Mutating a nanobody against a Bacillus DUF2524 domain-containing protein

The target was a DUF2524 domain-containing protein from Bacillus, possibly a single domain of it: MELVQERKDDLNKKVMDKVQQLQVKFTQERTVELNDEMKQAMEEKIILESFISEQEGTIPDVVLVTLKQKIRRLNSDIKVCEARLKAYK

The starting nanobody, numbered sequentially along its chain, was: QVQLQESGGGSVQAGGSLRLSCVASGSSFEFFLVDWYRQAPGKQRELVAGIFSERFIRYGDFVKGRFTISRDNAKNTVYLQMDSLKPEDTAVYYCAARDLLSDDWGFSYWGHGTQVTVSS

The two are predicted to dock like this:
Amino acid sequence: MELVQERKDDLNKKVMDKVQQLQVKFTQERTVELNDEMKQAMEEKIILESFISEQEGTIPDVVLVTLKQKIRRLNSDIKVCEARLKAYK
Amino acid sequence: QVQLQESGGGSVQAGGSLRLSCVASGSSFEFFLVDWYRQAPGKQRELVAGIFSERFIRYGDFVKGRFTISRDNAKNTVYLQMDSLKPEDTAVYYCAARDLLSDDWGFSYWGHGTQVTVSS
């Protein structure tokens, strides 16, 4: 009886240690993914802003509105990524 | 507040090389778009090169493979290696940075500039 309970306690500790190890690994992987996602959105925004600047005055208004709406969404995506990253600190 | 300091300018003969440095202080460079611009007297300022990440690098058309931009985030430094220099590369070279986490992407921090003079 006593030896069986000691084996259960040892096994439970090993399981809990492994769960903690996996949680740390998951958090690290999520942080890397969020940083990359945020950088990709920043890169897309730079591209769109540069295109608008280079084509100043030649872009039809309806196209310009659409490009600006995409930039607004990219700004929102960046802010969401930043907020989620702060939650891991 | 971010402060930028350029260095590495000077005089060289045509065909020579220079390496410019832009060092930032005041915050991490990780999410900054960093550009080098140049301006010769009487001319408009023009983009020489820009870097955001190892996979996001841009060059002005006149560079034609002669210059290489790189960054070292651990040192908060961006480099511009200039090879095969020509007299028309003579200008003041400016480092400019935009913080892409900032709400005001129209705001750039600017260095004081460093003179590059290429003699024939």
């Amino acid at each position: 009886m006593e030896l069986v309970q000691e084996r259960k306690d040892d096994l439970n500790k090993k399981v809990m240690d492994k769960v903690q190890q996996l949680q740390v690994k998951f958090t690290q992987e999520r942080t890397v993914e969020l940083n990359d996602e945020m950088k990709q959105a920043m890169e897309e925004k730079i591209i769109l802003e540069s295109f608008i600047s280079e084509q100043e005055g030649t872009i039809p208004d309806v196209v310009l509105v659409t490009l600006k709406q995409k930039i607004r969404r990219l700004n929102s995506d960046i802010k969401v990524c930043e907020a989620r990253l702060k939650a891991y600190k | 507040q971010v402060q930028l300091q350029e260095s590495g300018g000077g005089s060289v003969q045509a065909g020579g090389s220079l390496r410019l440095s832009c060092v930032a202080s005041g915050s991490s460079f990780e999410f900054f778009l960093v550009d080098w611009y140049r301006q010769a007297p009487g001319k408009q300022r023009e983009l020489v090169a820009g870097i955001f990440s190892e996979r996001f690098i841009r060059y002005g058309d006149f560079v034609k493979g002669r210059f290489t931009i790189s960054r070292d985030n651990a040192k908060n430094t961006v480099y511009l290696q200039m090879d095969s220099l020509k007299p028309e590369d003579t200008a003041v070279y400016y480092c400019a940075a935009r913080d892409l986490l900032s709400d005001d992407w129209g705001f750039s921090y600017w260095g004081h500039g460093t003179q590059v003079t290429v003699s024939s």

Every structure and binding outcome here was predicted from a modelled interface, not measured.

The first round made W105P in the binder's CDR3 loop, and predicted affinity rose. Trp105 had rested against the target's Met42, Lys45 and Ile78, whereas proline made no lasting contact. The binder's Arg98 also moved near the like-charged Lys45, and its Arg55 lost a salt bridge to target Asp36. These changes do not explain the gain, though proline may have favored a useful loop shape. The variant became the incumbent, the design on which further mutations were made.

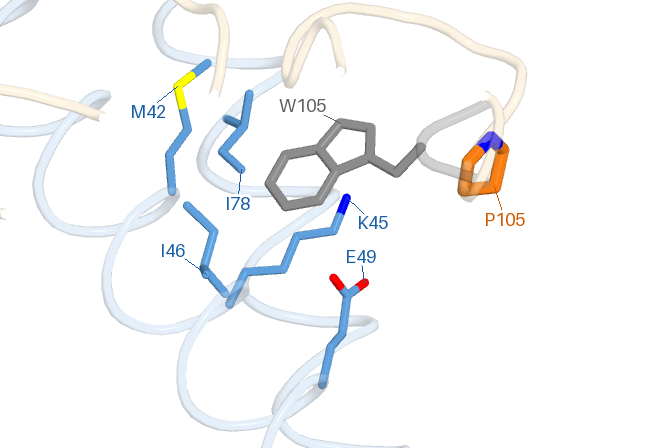
W105P beside target Met42, Lys45 and Ile78, with the old side chain gray, the new one orange and target residues blue. Each close-up shows one of several predicted models, with close polar atoms joined by dashes; the text follows the consensus of the predictions, so the two can differ.

Round two combined E30Y/F52E, in CDR1 and CDR2, and computed binding went down sharply. Glu30 had formed a salt bridge with target Lys39, while Phe52 had lain across the target's Lys39, Met42, Glu43 and Ile46. The variant could not be placed reliably, so its contacts are unknown. A carboxylate would plausibly suit that partly oily, partly acidic patch poorly, but neither mutation was tested alone. Both were dropped.

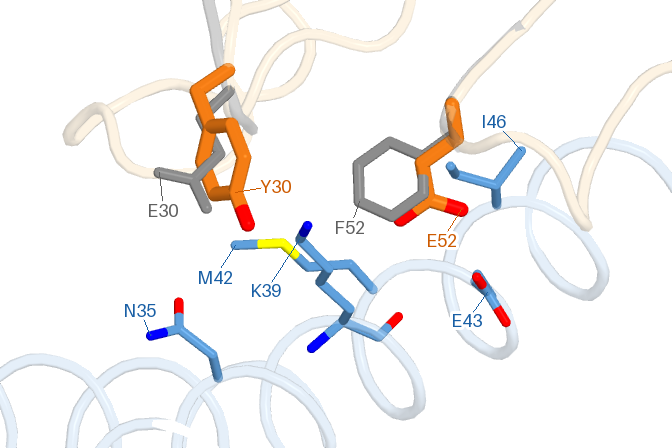
E30Y/F52E laid onto the earlier design's pose, near target Lys39, Met42, Glu43 and Ile46.

With L33Y in CDR1, round three ranked far below the incumbent. Leu33 had touched target Ile46, and tyrosine kept no stable contact. The binder's Phe52 also lost Ile46, and its Arg98 lost a salt bridge to target Glu49. The larger, more polar ring probably did not fit where leucine had, disturbing its neighbours. Leucine stayed.

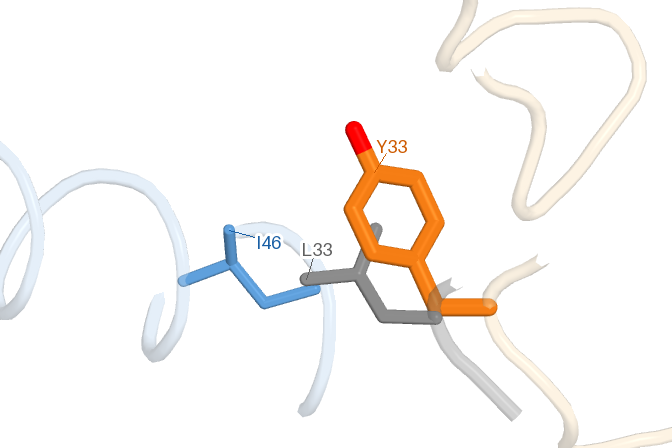
L33Y next to target Ile46.

Round four tried G106S in CDR3, and predicted affinity fell. Neither residue made steady contact with the target. Elsewhere, binder Asp103 lost its salt bridge to target Lys79, and binder Arg98 moved away from target Lys45. This suggests an indirect effect on the loop, though the contacts do not settle the cause. Glycine was retained.

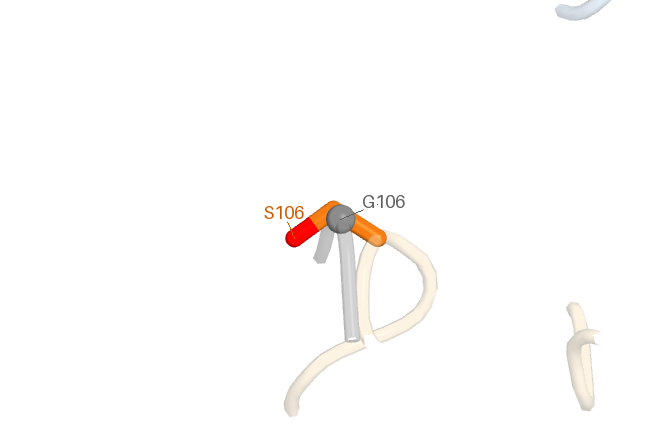
G106S, with no target residue close enough to draw.

R98G/L100F, both in CDR3, sent computed binding far down in round five. Arg98 had paired with target Glu49, and Leu100 had nestled against the target's Met42 and Ile46. No trustworthy pose emerged for the variant. Removing the charge pair, crowding a hydrophobic contact with a bulkier ring, or both could have been responsible. The incumbent stood.

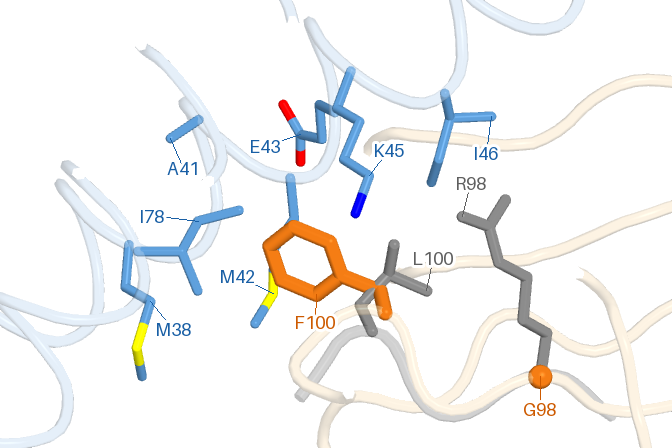
R98G/L100F superimposed on the earlier design's pose, near target Met42, Lys45 and Ile46.

Round six introduced S53T/F56Y in CDR2 and ranked higher. Thr53 kept serine's hydrogen bond to target Glu43 and added packing against that residue and target Lys39. Tyr56 gave up phenylalanine's contact with Glu43 but stayed on the target's Ile46 and Ile47, and it gained a hydrogen bond to target Ser50. Each mutation added one small group, a methyl or a hydroxyl, which seems to have extended an existing fit. The credit cannot be divided, and both joined W105P in the incumbent.

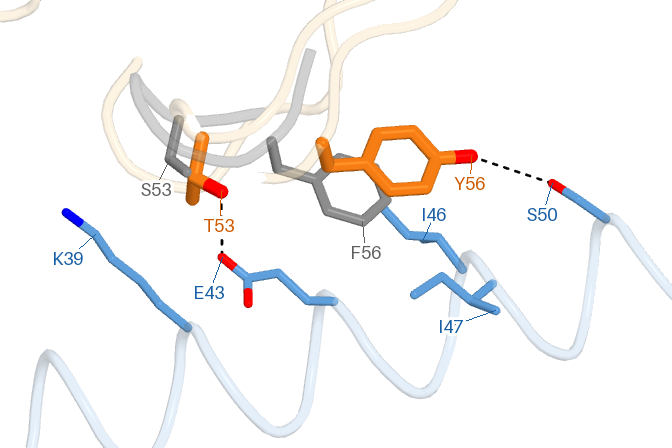
S53T/F56Y with target Lys39, Glu43, Ile46, Ile47 and Ser50.

In round seven, the CDR2 pair Y56M/R58N lowered predicted affinity greatly. Met56 lay against the target's Glu43, Ile46 and Ile47 but lacked tyrosine's hydrogen bond to Ser50. Arg58 had only grazed that serine, and asparagine made no firm contact. In the binder's CDR3, Arg98 lost target Glu49 and Leu100 lost target Ile46, so the damage may have spread beyond the mutated loop. Neither change was kept.

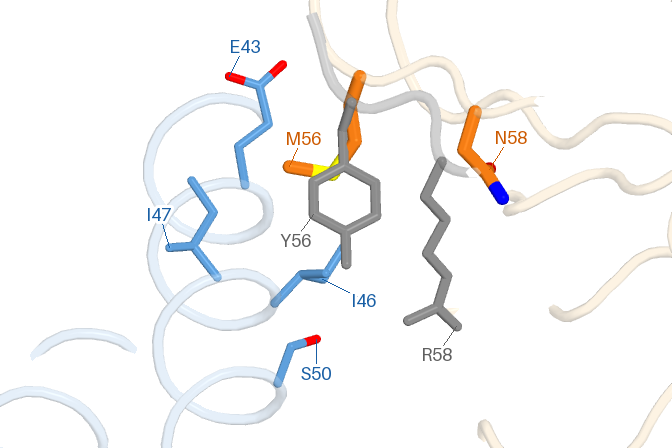
Y56M/R58N with target Glu43, Ile46, Ile47 and Ser50.

Round eight made D103R/P105F in CDR3, and the design ranked much lower. Asp103 had formed a salt bridge with target Lys79, whereas arginine leaned on target Asn75. Phe105 reached target Glu49, where proline had made no contact. New backbone hydrogen bonds to target Lys45 did not rescue the design. Reversing a charge near a lysine is a plausible cost, as is giving up the proline, and the pair was discarded.

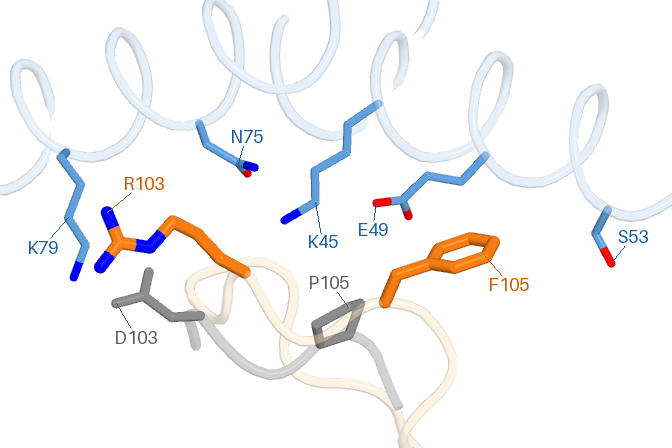
D103R/P105F with target Lys45, Glu49, Asn75 and Lys79.

F31W/F52R, spanning CDR1 and CDR2, brought a steep fall in predicted affinity in round nine. Phe31 had covered the target's Met38, Lys39 and Met42, overlapping the patch under Phe52. The variant had no dependable placement. Tryptophan may have been too bulky, or arginine too polar for the methionine and isoleucine beneath it. Both phenylalanines remained.

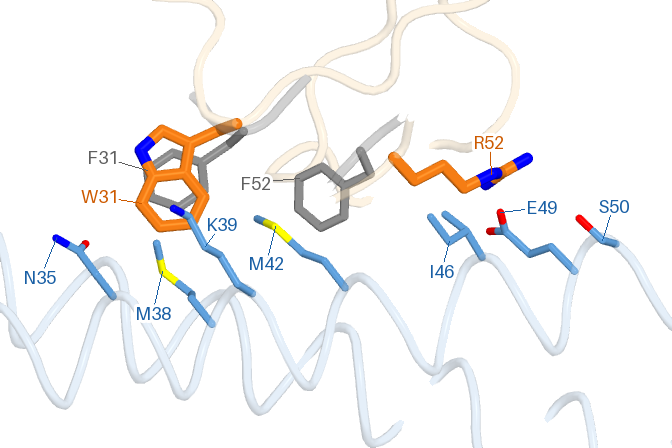
F31W/F52R laid onto the earlier design's pose, near target Met38, Lys39, Met42 and Ile46.

Round ten tested F31Y in CDR1, and computed binding was essentially unchanged. Tyrosine preserved the packing on the target's Met38, Lys39 and Met42, and it also touched and hydrogen-bonded to target Asn35. An added hydrogen bond need not help, perhaps because both partners must give up bonds to water. The incumbent kept Phe31.

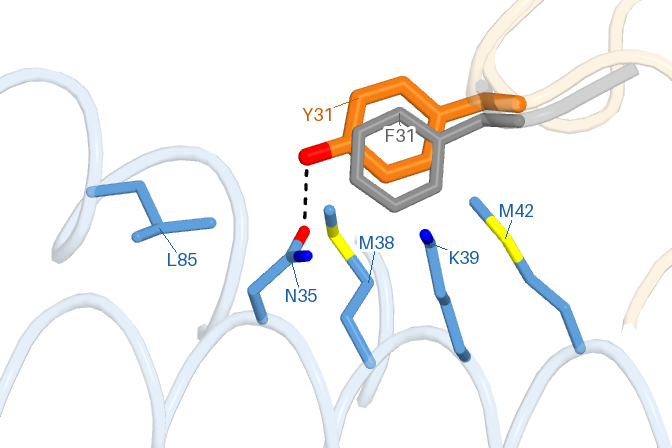
F31Y with target Asn35, Met38, Lys39 and Met42.

At the same position, F31L ranked about level with the incumbent in round eleven. Leucine reached the same target residues as phenylalanine, although binder Leu101 lost touch with target Met38. Taken with the tyrosine result, this suggests that hydrophobic packing mattered more here than an aromatic ring. The mutation was not adopted.

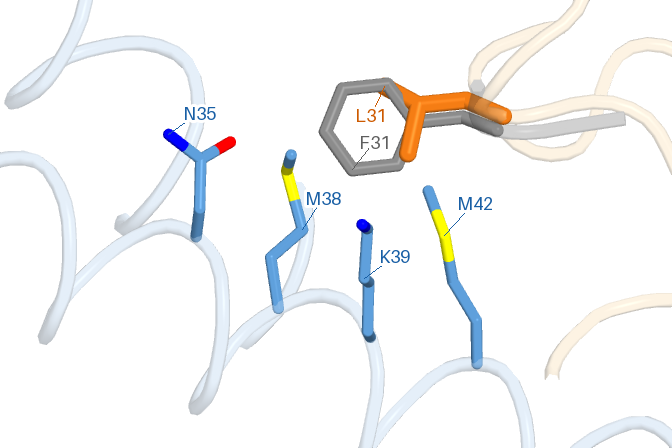
F31L with target Asn35, Met38, Lys39 and Met42.

Round twelve placed L101R in CDR3, and computed binding went up. Leu101 had contacted the target's Met38, Met42 and Glu82, with a backbone hydrogen bond to Lys79. Arginine kept only Met42 and Glu82, but its neighbours gained: binder Leu100 and Ser102 formed backbone hydrogen bonds to target Lys45, and binder Asp103 settled against target Asn75. Arginine's long stem can pack like a hydrophobic side chain, and its charge may have suited Glu82, although no salt bridge appeared. A better-seated loop is a reasonable reading. L101R entered the incumbent.

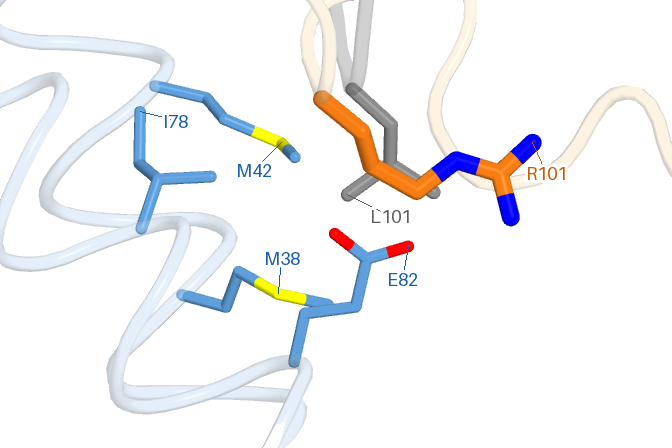
L101R with target Met38, Met42, Ile78 and Glu82.

In round thirteen, R98Y/R101L in CDR3 made predicted affinity fall a long way. Tyr98 merely brushed target Lys45, and the salt bridge to target Glu49 was gone. The restored Leu101 still met the target's Met42 and Glu82, but the loop's recently gained contacts with Lys45 and Asn75 vanished. This round alone could not apportion the loss, and both arginines stayed.

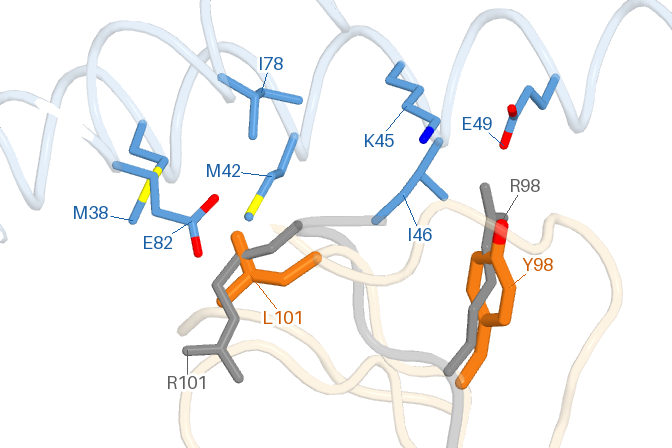
R98Y/R101L with target Met42, Lys45, Glu49 and Glu82.

S108Y, near the end of CDR3, left the ranking much the same in round fourteen. Neither serine nor tyrosine engaged the target, so the added ring presumably had nothing there to bind. It was not carried forward.

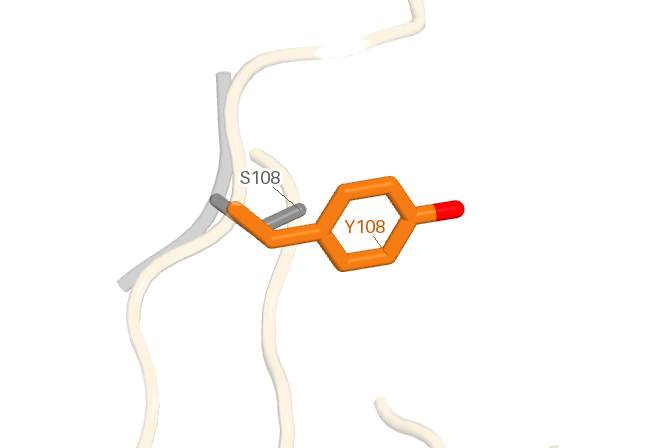
S108Y, with no target residue near enough to show.

Round fifteen made T53V in CDR2, and predicted affinity held steady. Valine resembles threonine in shape but has no hydroxyl, and it traded the hydrogen bond and packing with target Glu43 for contact with target Lys39. Meanwhile, binder Arg55 gained a salt bridge to the target's Asp36, a hydrogen bond to its Gln40 and packing against its Lys39, which may have compensated. Thr53 was retained.

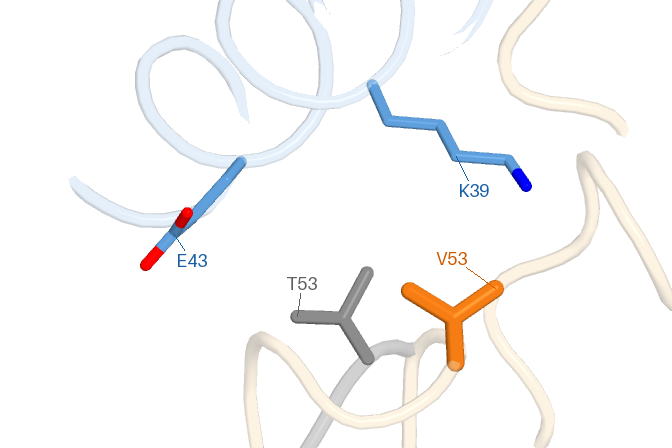
T53V with target Lys39 and Glu43.

Round sixteen took R98Y by itself, and computed binding dropped steeply. This time the CDR3 tyrosine lay against target Glu49 and hydrogen-bonded to it, yet a neutral contact apparently could not replace the salt bridge. Arginine thus seemed worth its closeness to the positive target Lys45, and its removal could have been enough to account for round thirteen. The incumbent was unchanged.

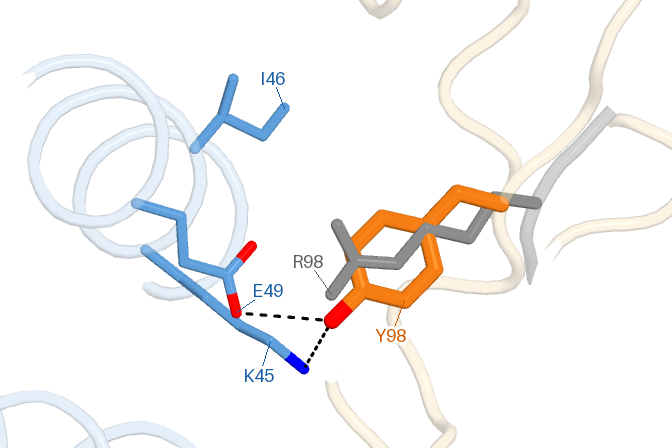
R98Y with target Lys45, Ile46 and Glu49.

E54G/G106D, in CDR2 and CDR3, ranked roughly even with the incumbent in round seventeen. Neither position held a target contact before or after. Binder Asp103 lost its salt bridge to target Lys79 without evident cost, which cautions against blaming that same loss for round four. Neither mutation was kept.

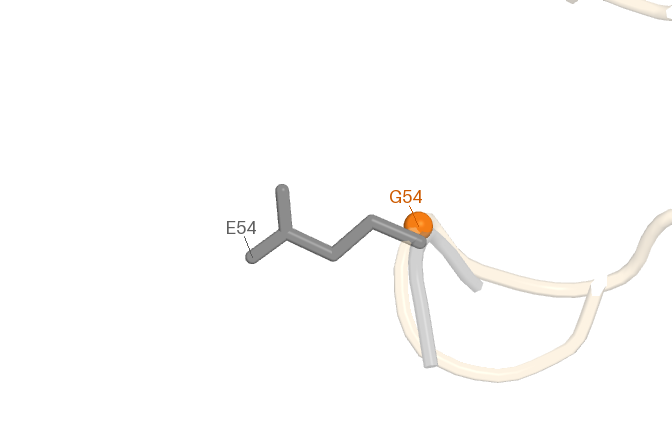
E54G, with no target residue within drawing range.

Round eighteen tested G106D alone, and computed binding barely moved. Like glycine, aspartate at this CDR3 position stayed clear of the target. Glycine therefore did not appear essential, and the contacts leave unexplained why serine had fared worse in an earlier incumbent. Gly106 stayed.

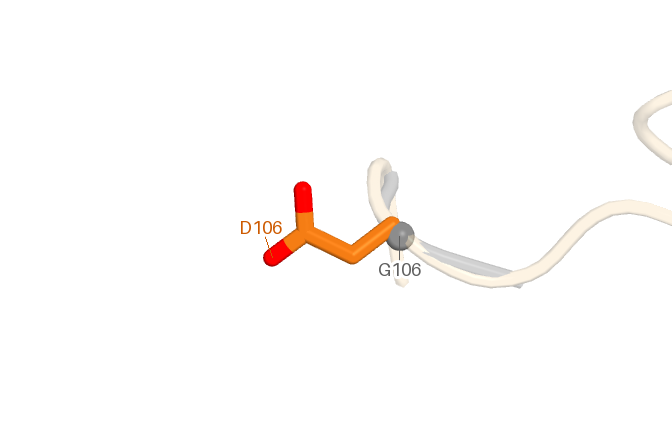
G106D, with no target residue close enough to appear.

The best design overall was the incumbent from round twelve, carrying S53T/F56Y/L101R/W105P. It ranked far higher than the starting nanobody, and its interface was predicted with confidence.

Its sequence was: QVQLQESGGGSVQAGGSLRLSCVASGSSFEFFLVDWYRQAPGKQRELVAGIFTERYIRYGDFVKGRFTISRDNAKNTVYLQMDSLKPEDTAVYYCAARDLRSDDPGFSYWGHGTQVTVSS

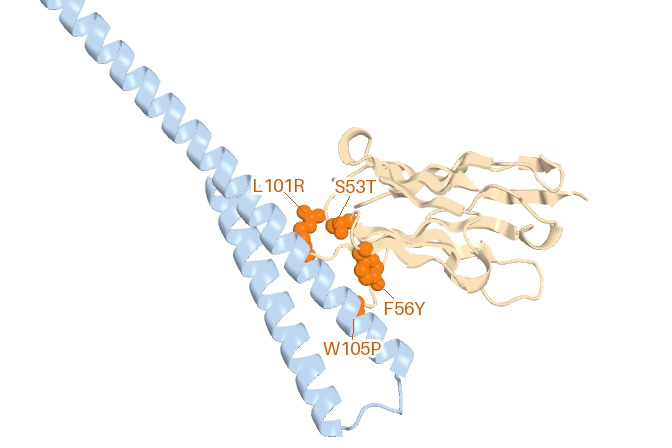
The whole final complex, with the target pale blue, the binder pale orange and side chains that differ from the start as orange spheres.

The predictions favored a binder that covered the target's helical hydrophobic patch of Met38, Met42, Ile46 and Ile47, using binder positions 31, 33, 52, 56 and 100. Phenylalanine, tyrosine and leucine served about equally at 31, whereas 33 strongly preferred leucine to tyrosine. Phe52, Tyr56 and Leu100 looked worth preserving, though they were replaced only in paired mutations. Tyr56, whose hydroxyl reached target Ser50, was favored together with Thr53, where valine did about as well.

Around that patch, the predictions favored charges complementary to the target's. The clearest case was binder Arg98 opposite target Glu49. The binder's Glu30, Arg55 and Asp103 paired with the target's Lys39, Glu43 and Lys79 respectively, with less evidence that each was needed. In CDR3, predicted affinity was higher with proline than tryptophan at 105, and with arginine at 101, which came with backbone hydrogen bonds to target Lys45. The changes to avoid were removing the charge at 98 and putting a bulky ring at 33, and probably also placing a charge at 52 or reversing the one at 103. Mutations at 54, 106 and 108, which lay off the target, brought no predicted gain.